# Mutations in a minibinder against a Chitinophaga DUF5071 domain-containing protein

The target was a DUF5071 domain-containing protein from Chitinophaga.

Target sequence: MKYPPFVPAHKSDEEAIKLLRKTEWSKARPYAMALLEWLQDINSPHFNPIYNYLMPYIHELGAEFCEVFRSDDNIWKTNCIYLLEKARAPLSDTNLLALLMRIATDPTPGEICDDTAQAARELAEEWNLL

Starting minibinder: GFSPEEREVLRDIVRRYRESDHGDESDISFANRILEARIAEARDVLGDEELAAALRHLYFKVLKFYILNDGNLIPHLEEALAQ

Predicted complex (target, then binder):
């Protein structure tokens, strides 16, 4: 898989982050999923810069968040739920809303253990879905 | 908000952070490393599943706090703990 230079290739890739900050959203948009994958580990040095870069565009990423919520990475789901909460911009994507409500009301044991269920319930309440 | 018990754990993390040389380690990575060690101790050494679960919950509360405050964990924790 081939990525442009503004998508970090590894944890030491500071040059990718410098380029990302200067990259127009239209160029970065096709790689939003690859950027979201860097939000799996809060201990990564790329977490905060990528999080900040994506924040203005969260409203466009419903399909990508659906992919996150379908994954088995509960910590990644929790991180992304907090990102959605910070954005203060409820999404209307019906698939996303259904996935969020499933986590909030019928969580797996892992989703409970990794606070994914609690995060989803709090976000659903903020979005007036509960 | 943080409970009195959680505040004591967070004060210890802040103190340890201010007393050590971090090199390139971020404040969130430092805090998580301390919390992970405490969780492992509670579970594996003390056999205290209730404490381990409470510390794991605090781990995620710290993560949420970090994200909602745009990073800079330690200064924001100091401000919150002063209240």
């Amino acid at each position: 898989m081939k990525y442009p230079p503004f998508v970090p290739a590894h944890k030491s890739d500071e040059e990718a982050i410098k380029l990302l900050r200067k990259t127009e959203w239209s160029k970065a948009r096709p790689y939003a999923m690859a950027l979201l994958e860097w939000l799996q580990d809060i201990n990564s040095p790329h977490f905060n810069p990528i999080y900040n870069y994506l924040m203005p565009y969260i409203h466009e990423l419903g399909a990508e968040f659906c992919e996150v919520f379908r994954s088995d990475d509960n910590i990644w789901k929790t991180n992304c739920i907090y990102l959605l909460e910070k954005a203060r911009a409820p999404l209307s994507d019906t698939n996303l809303l259904a996935l969020l409500m499933r986590i909030a009301t019928d969580p797996t044991p892992g989703e409970i253990c990794d606070d994914t269920a609690q995060a989803a319930r709090e976000l659903a309440e903020e979005w007036n879905l509960l | 908000g943080f409970s009195p018990e959680e505040r004591e754990v967070l004060r210890d993390i802040v103190r340890r952070y201010r007393e050590s040389d971090h090199g390139d380690e971020s404040d969130i990575s430092f805090a998580n490393r301390i919390l992970e060690a405490r969780i492992a101790e509670a579970r594996d050494v003390l056999g205290d599943e209730e404490l381990a679960a409470a510390l794991r919950h605090l781990y995620f509360k710290v993560l949420k706090f970090y994200i909602l405050n745009d990073g800079n964990l330690i200064p924001h924790l100091e401000e919150a703990l002063a209240q």

All structures and binding outcomes described here were computed, not measured.

## L63Y + Y66M

Model output for L63Y + Y66M showed greatly impaired binding relative to the starting design. Both original residues, on the binder's helix 3, lay against target I42, and L63 also touched target Y82. The variant could not be placed reliably on the target. A bulky tyrosine at 63 may have crowded the interface, but its effect was inseparable from that of Y66M. Neither mutation was kept.

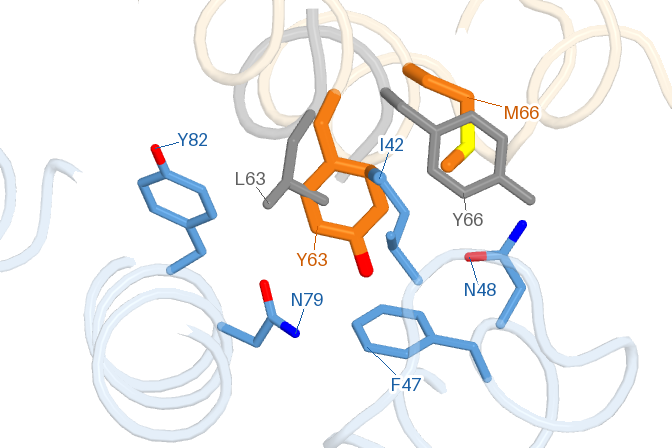
L63Y + Y66M near target I42, F47 and Y82, with old side chains in gray, new ones in orange and target residues in blue. Dashes in these pictures mark polar contacts in a single prediction; some don't hold up in repeat predictions, and the text doesn't count them.

## K64Q + I67N

As far as predicted binding went, K64Q + I67N was highly detrimental. On helix 3, binder K64 had formed salt bridges with target E85 and E122, while I67 nestled against target F47, Y51 and Y82. No dependable binding mode emerged. Either removing the charge or putting a polar amide among those aromatic rings could have been responsible. The starting design remained the running best.

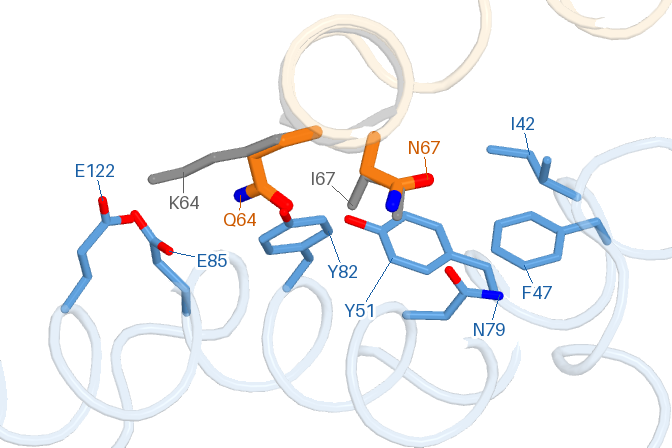
K64Q + I67N overlaid on the earlier design's pose, with target F47, Y51, Y82, E85 and E122.

## Y66F + L68Q

Y66F + L68Q was flagged for a large predicted affinity loss. Near the end of helix 3, binder Y66 had touched target I42, and L68 had met target K86 through packing and a backbone hydrogen bond. The mutations removed a hydroxyl and made a hydrophobic side chain polar, but the modelled complex was too uncertain to show which mattered. Both were dropped.

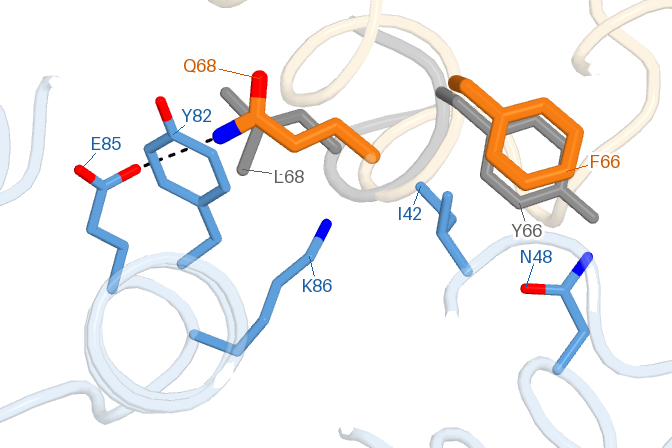
Y66F + L68Q beside target I42, N48, E85 and K86.

## F60R

The takeaway for F60R was that predicted binding deteriorated sharply. Binder F60, on helix 3, had rested against target I75, T78, D114 and D115. Although arginine could in principle pair with those aspartates, the variant had no convincing bound arrangement, suggesting that the ring's packing mattered more than complementary charge. F60 stayed.

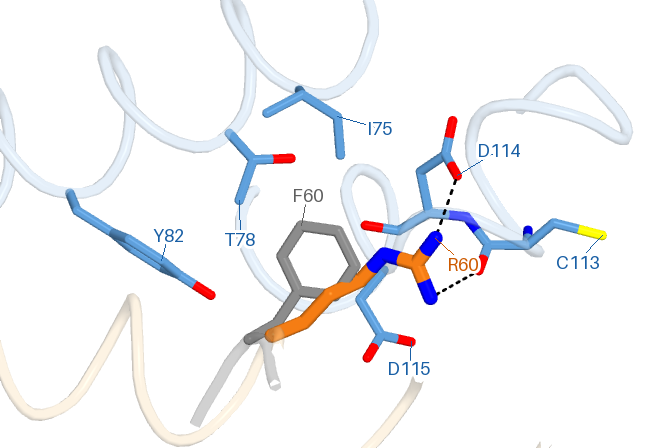
F60R among target I75, T78, D114 and D115.

## L63Q

Binding was computed for L63Q, which helped. Leucine at this helix 3 position had contacted target I42 and Y82, whereas glutamine kept only I42. The contacts did not explain the gain, though the site may suit a polar side chain. This variant became the running best.

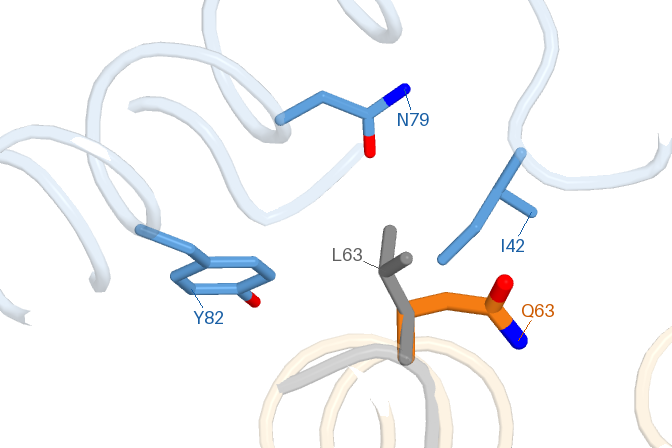
L63Q with target I42, N79 and Y82.

## S26H

With S26H, the binder was expected to bind about as tightly as the running best. S26, in a binder loop, had only grazed target N43, and histidine made no lasting contact. There was apparently little to lose here, and the mutation was not carried forward.

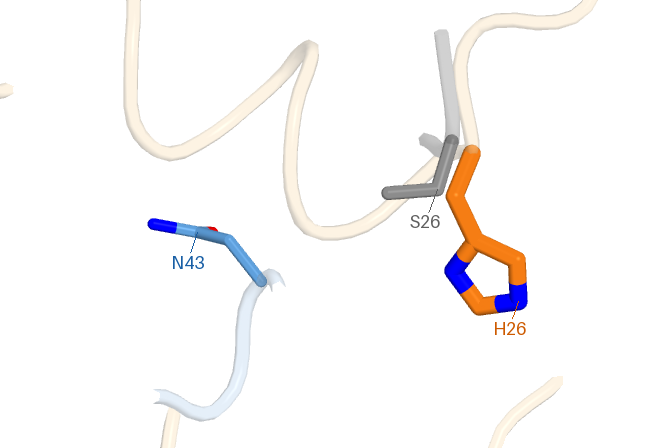
S26H near target N43.

## R56M + K64A

For R56M + K64A, the model indicated severely impaired binding. On helix 3, binder R56 had paired with target D114 and hydrogen-bonded to the backbone of target C113, while K64 had paired with target E85 and E122. The variant found no trustworthy position on the target, plausibly because it gave up two positive charges facing acidic residues. The L63Q design remained the running best.

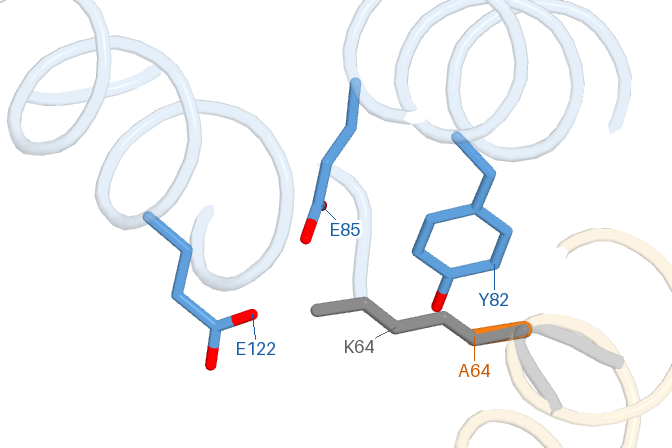
K64A superimposed on the earlier design's pose, with target Y82, E85 and E122.

## N32S + F60Y

In terms of modelled binding, N32S + F60Y was strongly detrimental. On the binder's helix 2, serine only brushed target N43, to which asparagine had hydrogen-bonded. Binder Y60 gained a hydrogen bond to target D114 but lost the packing against target I75 and T78 and the backbone hydrogen bond to target Y82. The added hydroxyl may have displaced the ring, although N32S could have shared the blame. Neither was retained.

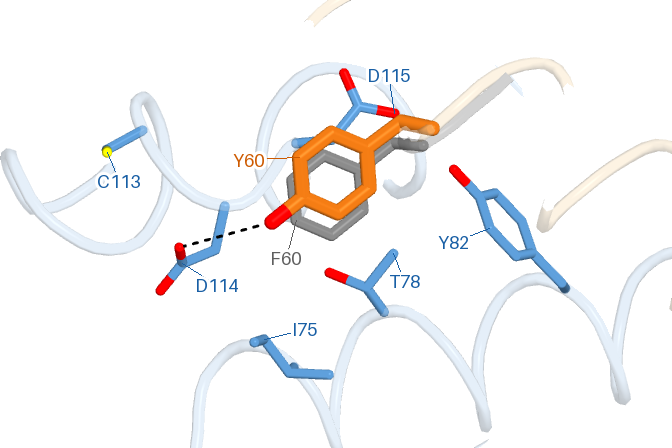
F60Y with target I75, T78, Y82, D114 and D115.

## K64R

K64R was flagged for a predicted affinity gain. Arginine on helix 3 preserved the packing against target Y82 and the salt bridge to target E85, but gave up the bridge to target E122. Binder L68 also came into contact with target E85. The longer side chain and its broad charged group may have let this end of the helix settle better. K64R joined L63Q in the running best.

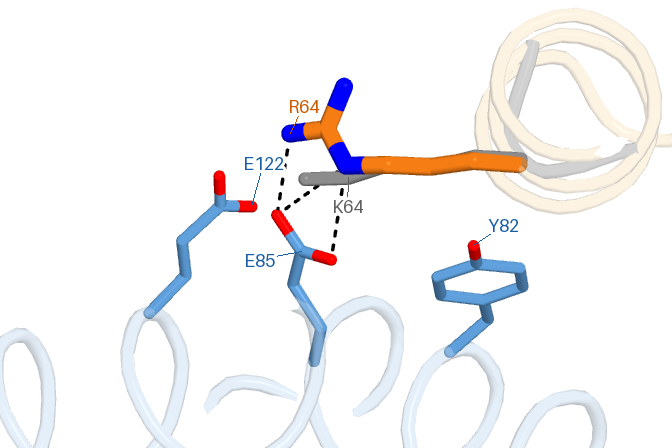
K64R beside target Y82, E85 and E122.

## R56S

The upshot for R56S was that computed binding held roughly steady. The short serine on helix 3 lost arginine's contacts with target C113 and D114. Hydrogen bonds from binder H57 to target D115 and from the F60 backbone to target Y82 also disappeared. These polar contacts may have added little net benefit, hinting that K64A was the costlier part of R56M + K64A. The running best kept R56.

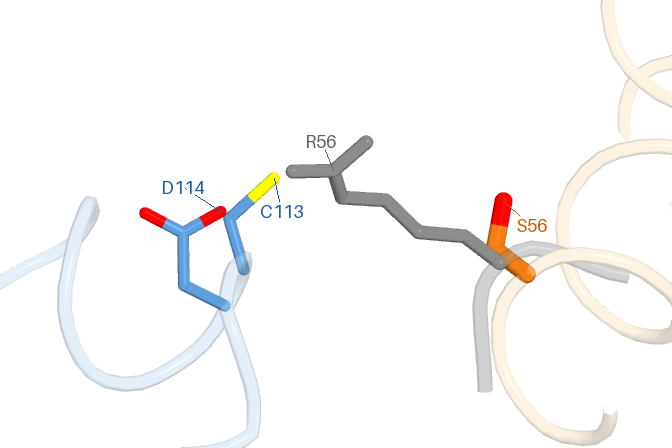
R56S next to target C113 and D114.

## D70N

Binding was modelled for D70N, which hurt it badly. Binder D70, in the loop after helix 3, had formed a salt bridge with target K86. Asparagine made only glancing contact with target N48, Y51, N52 and K86. Since the two side chains are similar in size and shape, the missing negative charge was the likely cause. D70 was retained.

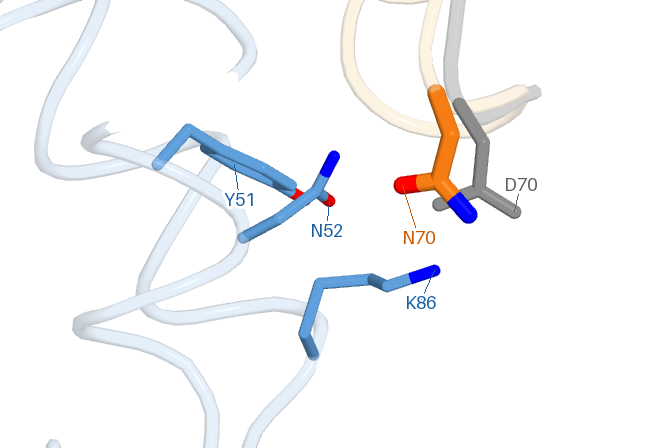
D70N with target Y51, N52 and K86.

## K61R + E78I

With K61R + E78I, binding was expected to be about as tight as before. Neither binder position had been in steady contact with the target. R61, on helix 3, formed a new salt bridge with target E122, while I78, on helix 4, remained unengaged. Competition from water may have left the new bridge worth little. The pair was not adopted.

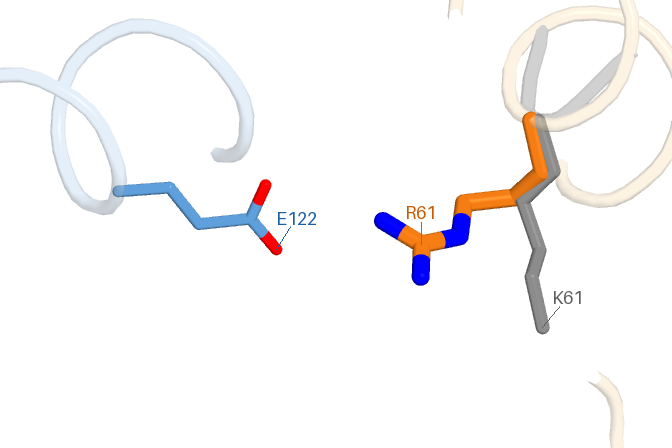
K61R near target E122.

## E49P

Model output for E49P showed essentially unaltered binding. Neither glutamate nor proline at this binder position engaged the target. Proline often disrupts helices, but may have been tolerated because it sat early in helix 3. The running best did not change.

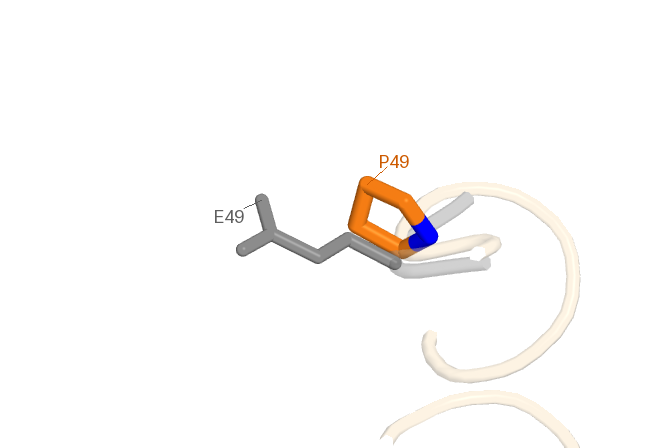
E49P, with no target residue near enough to be drawn.

## R18E + Q63N

As far as predicted binding went, R18E + Q63N was beneficial. Binder position 18, on helix 1, had no stable target contact before or after. On helix 3, N63 still touched target I42, and Y66 gained packing against target F47. The shorter amide may have allowed a closer fit, but an indirect effect of the charge reversal could not be excluded. Both mutations entered the running best.

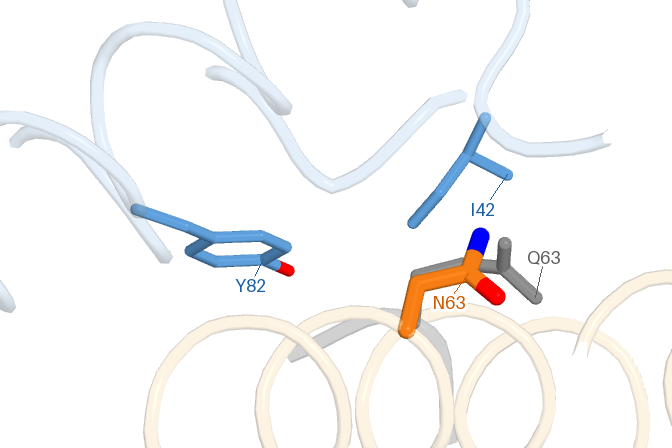
Q63N beside target I42 and Y82.

## F60E

F60E was flagged for a steep loss of predicted affinity. Glutamate hydrogen-bonded to target Y82, but lost the ring's packing against target I75, T78 and D114 and brought a negative charge close to target D115. Binder R56 also let go of target C113 and D114. Lost packing and repulsion probably outweighed a new contact between binder I67 and target L83. The variant was discarded.

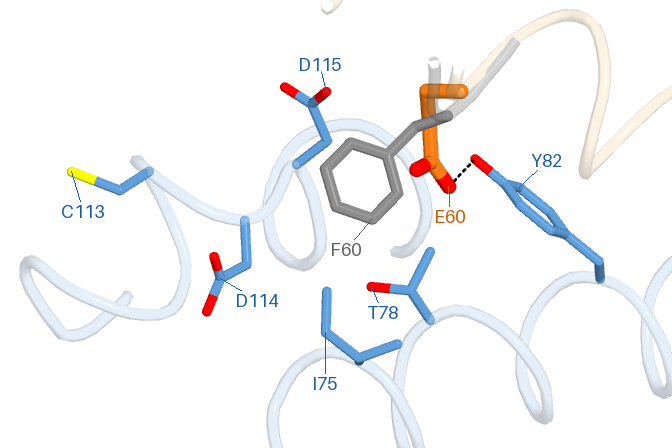
F60E among target I75, T78, Y82, D114 and D115.

## F60V

The takeaway for F60V was that modelled binding deteriorated greatly. Valine reached only target D115, and binder R56 again lost its contacts with target C113 and D114. Hydrophobicity alone seemed insufficient: taken with the other variants at 60, this suggested a need for phenylalanine's size and flat, nonpolar ring. F60 stayed in place.

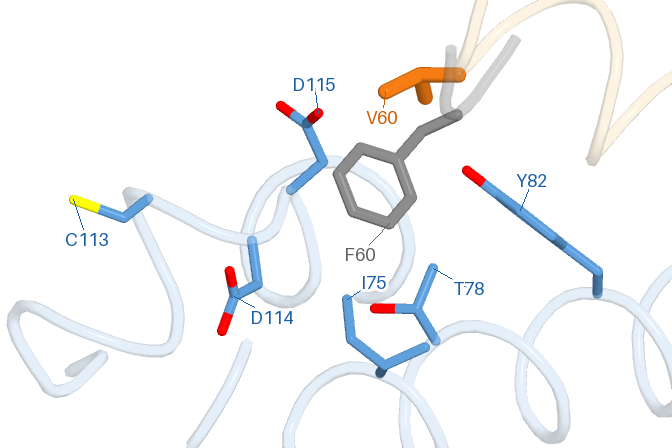
F60V with target I75, T78, C113, D114 and D115.

## G71R

Binding was evaluated for G71R, which was predicted to hurt it. The backbone of this binder loop glycine had hydrogen-bonded to target N48. Arginine instead lay against target N48 and Y51 and hydrogen-bonded to target N52. Meanwhile, binder Y66 lost target F47, and I67 lost its backbone hydrogen bond to target Y51. Accommodating a large side chain may have disturbed the end of helix 3. G71 was kept.

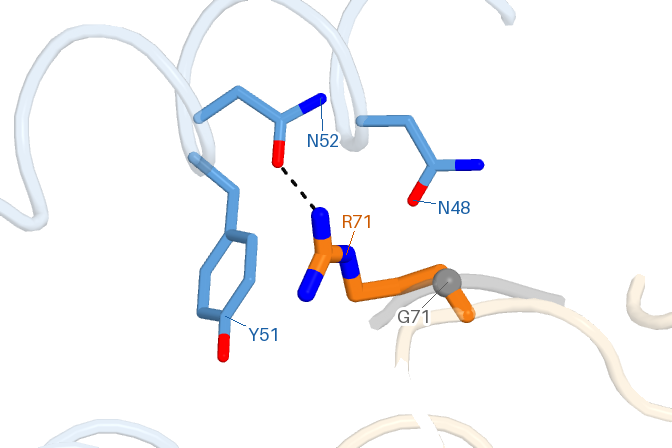
G71R near target N48, Y51 and N52.

## N32R

With N32R, the binder was expected to bind less tightly. Arginine on helix 2 kept the hydrogen bond to target N43, and added a salt bridge to target D41 and packing against target I42. However, binder S29 lost target N43, and Y66 shifted its packing from target F47 to N48. The long side chain may have gained its contacts at the expense of the wider fit, and it was not carried forward.

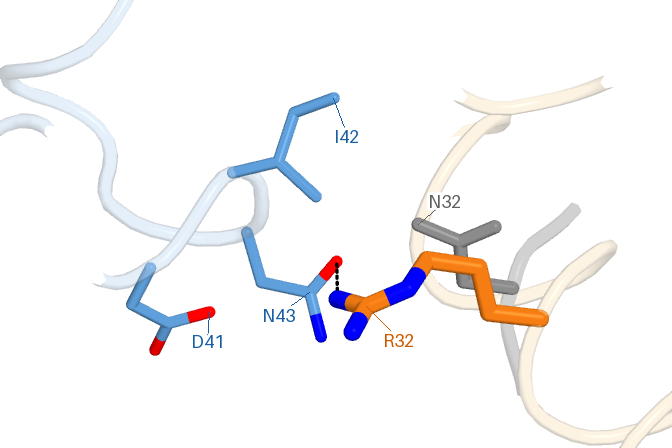
N32R beside target D41, I42 and N43.

## R18E + L63N + K64R

The best design overall carried R18E + L63N + K64R, with position 63 reached by way of glutamine. Its predicted binding was far better than that of the starting design, and its interface was modelled with confidence.

Final sequence: GFSPEEREVLRDIVRRYEESDHGDESDISFANRILEARIAEARDVLGDEELAAALRHLYFKVNRFYILNDGNLIPHLEEALAQ

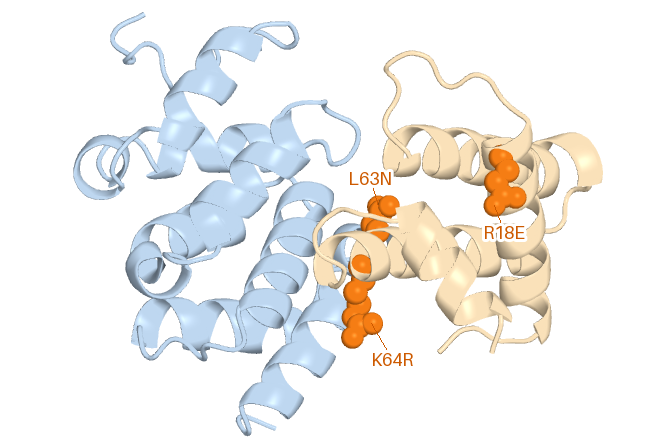
The whole final complex, with the target in pale blue, the binder in pale orange and side chains that differ from the start as orange spheres.

## What the predictions favored

Helix 3 and the following loop carried most of the interface. The predictions favored phenylalanine at binder position 60, against target I75, T78, D114 and D115, along with arginine at 64 for target Y82 and E85, and a negative charge at 70 for target K86. At 63, beside target I42, they preferred an amide side chain to leucine.

The best design also kept Y66 and I67 on the hydrophobic patch around target I42 and F47, and L68 against target E85 and K86. Aromatic or nonpolar residues looked suitable there, though these positions were mutated only in pairs. At the edges, the predictions favored keeping binder N32 for target N43 and G71 for target N48.

They argued against replacing F60, neutralizing D70 or placing arginine at 32 or 71. Both variants that removed the charge at 64 also fared poorly, although each carried a second mutation. The substitutions tried at binder positions 26, 49, 56, 61 and 78 made little difference, and new salt bridges or hydrogen bonds did not improve predicted binding when existing packing was lost along the way.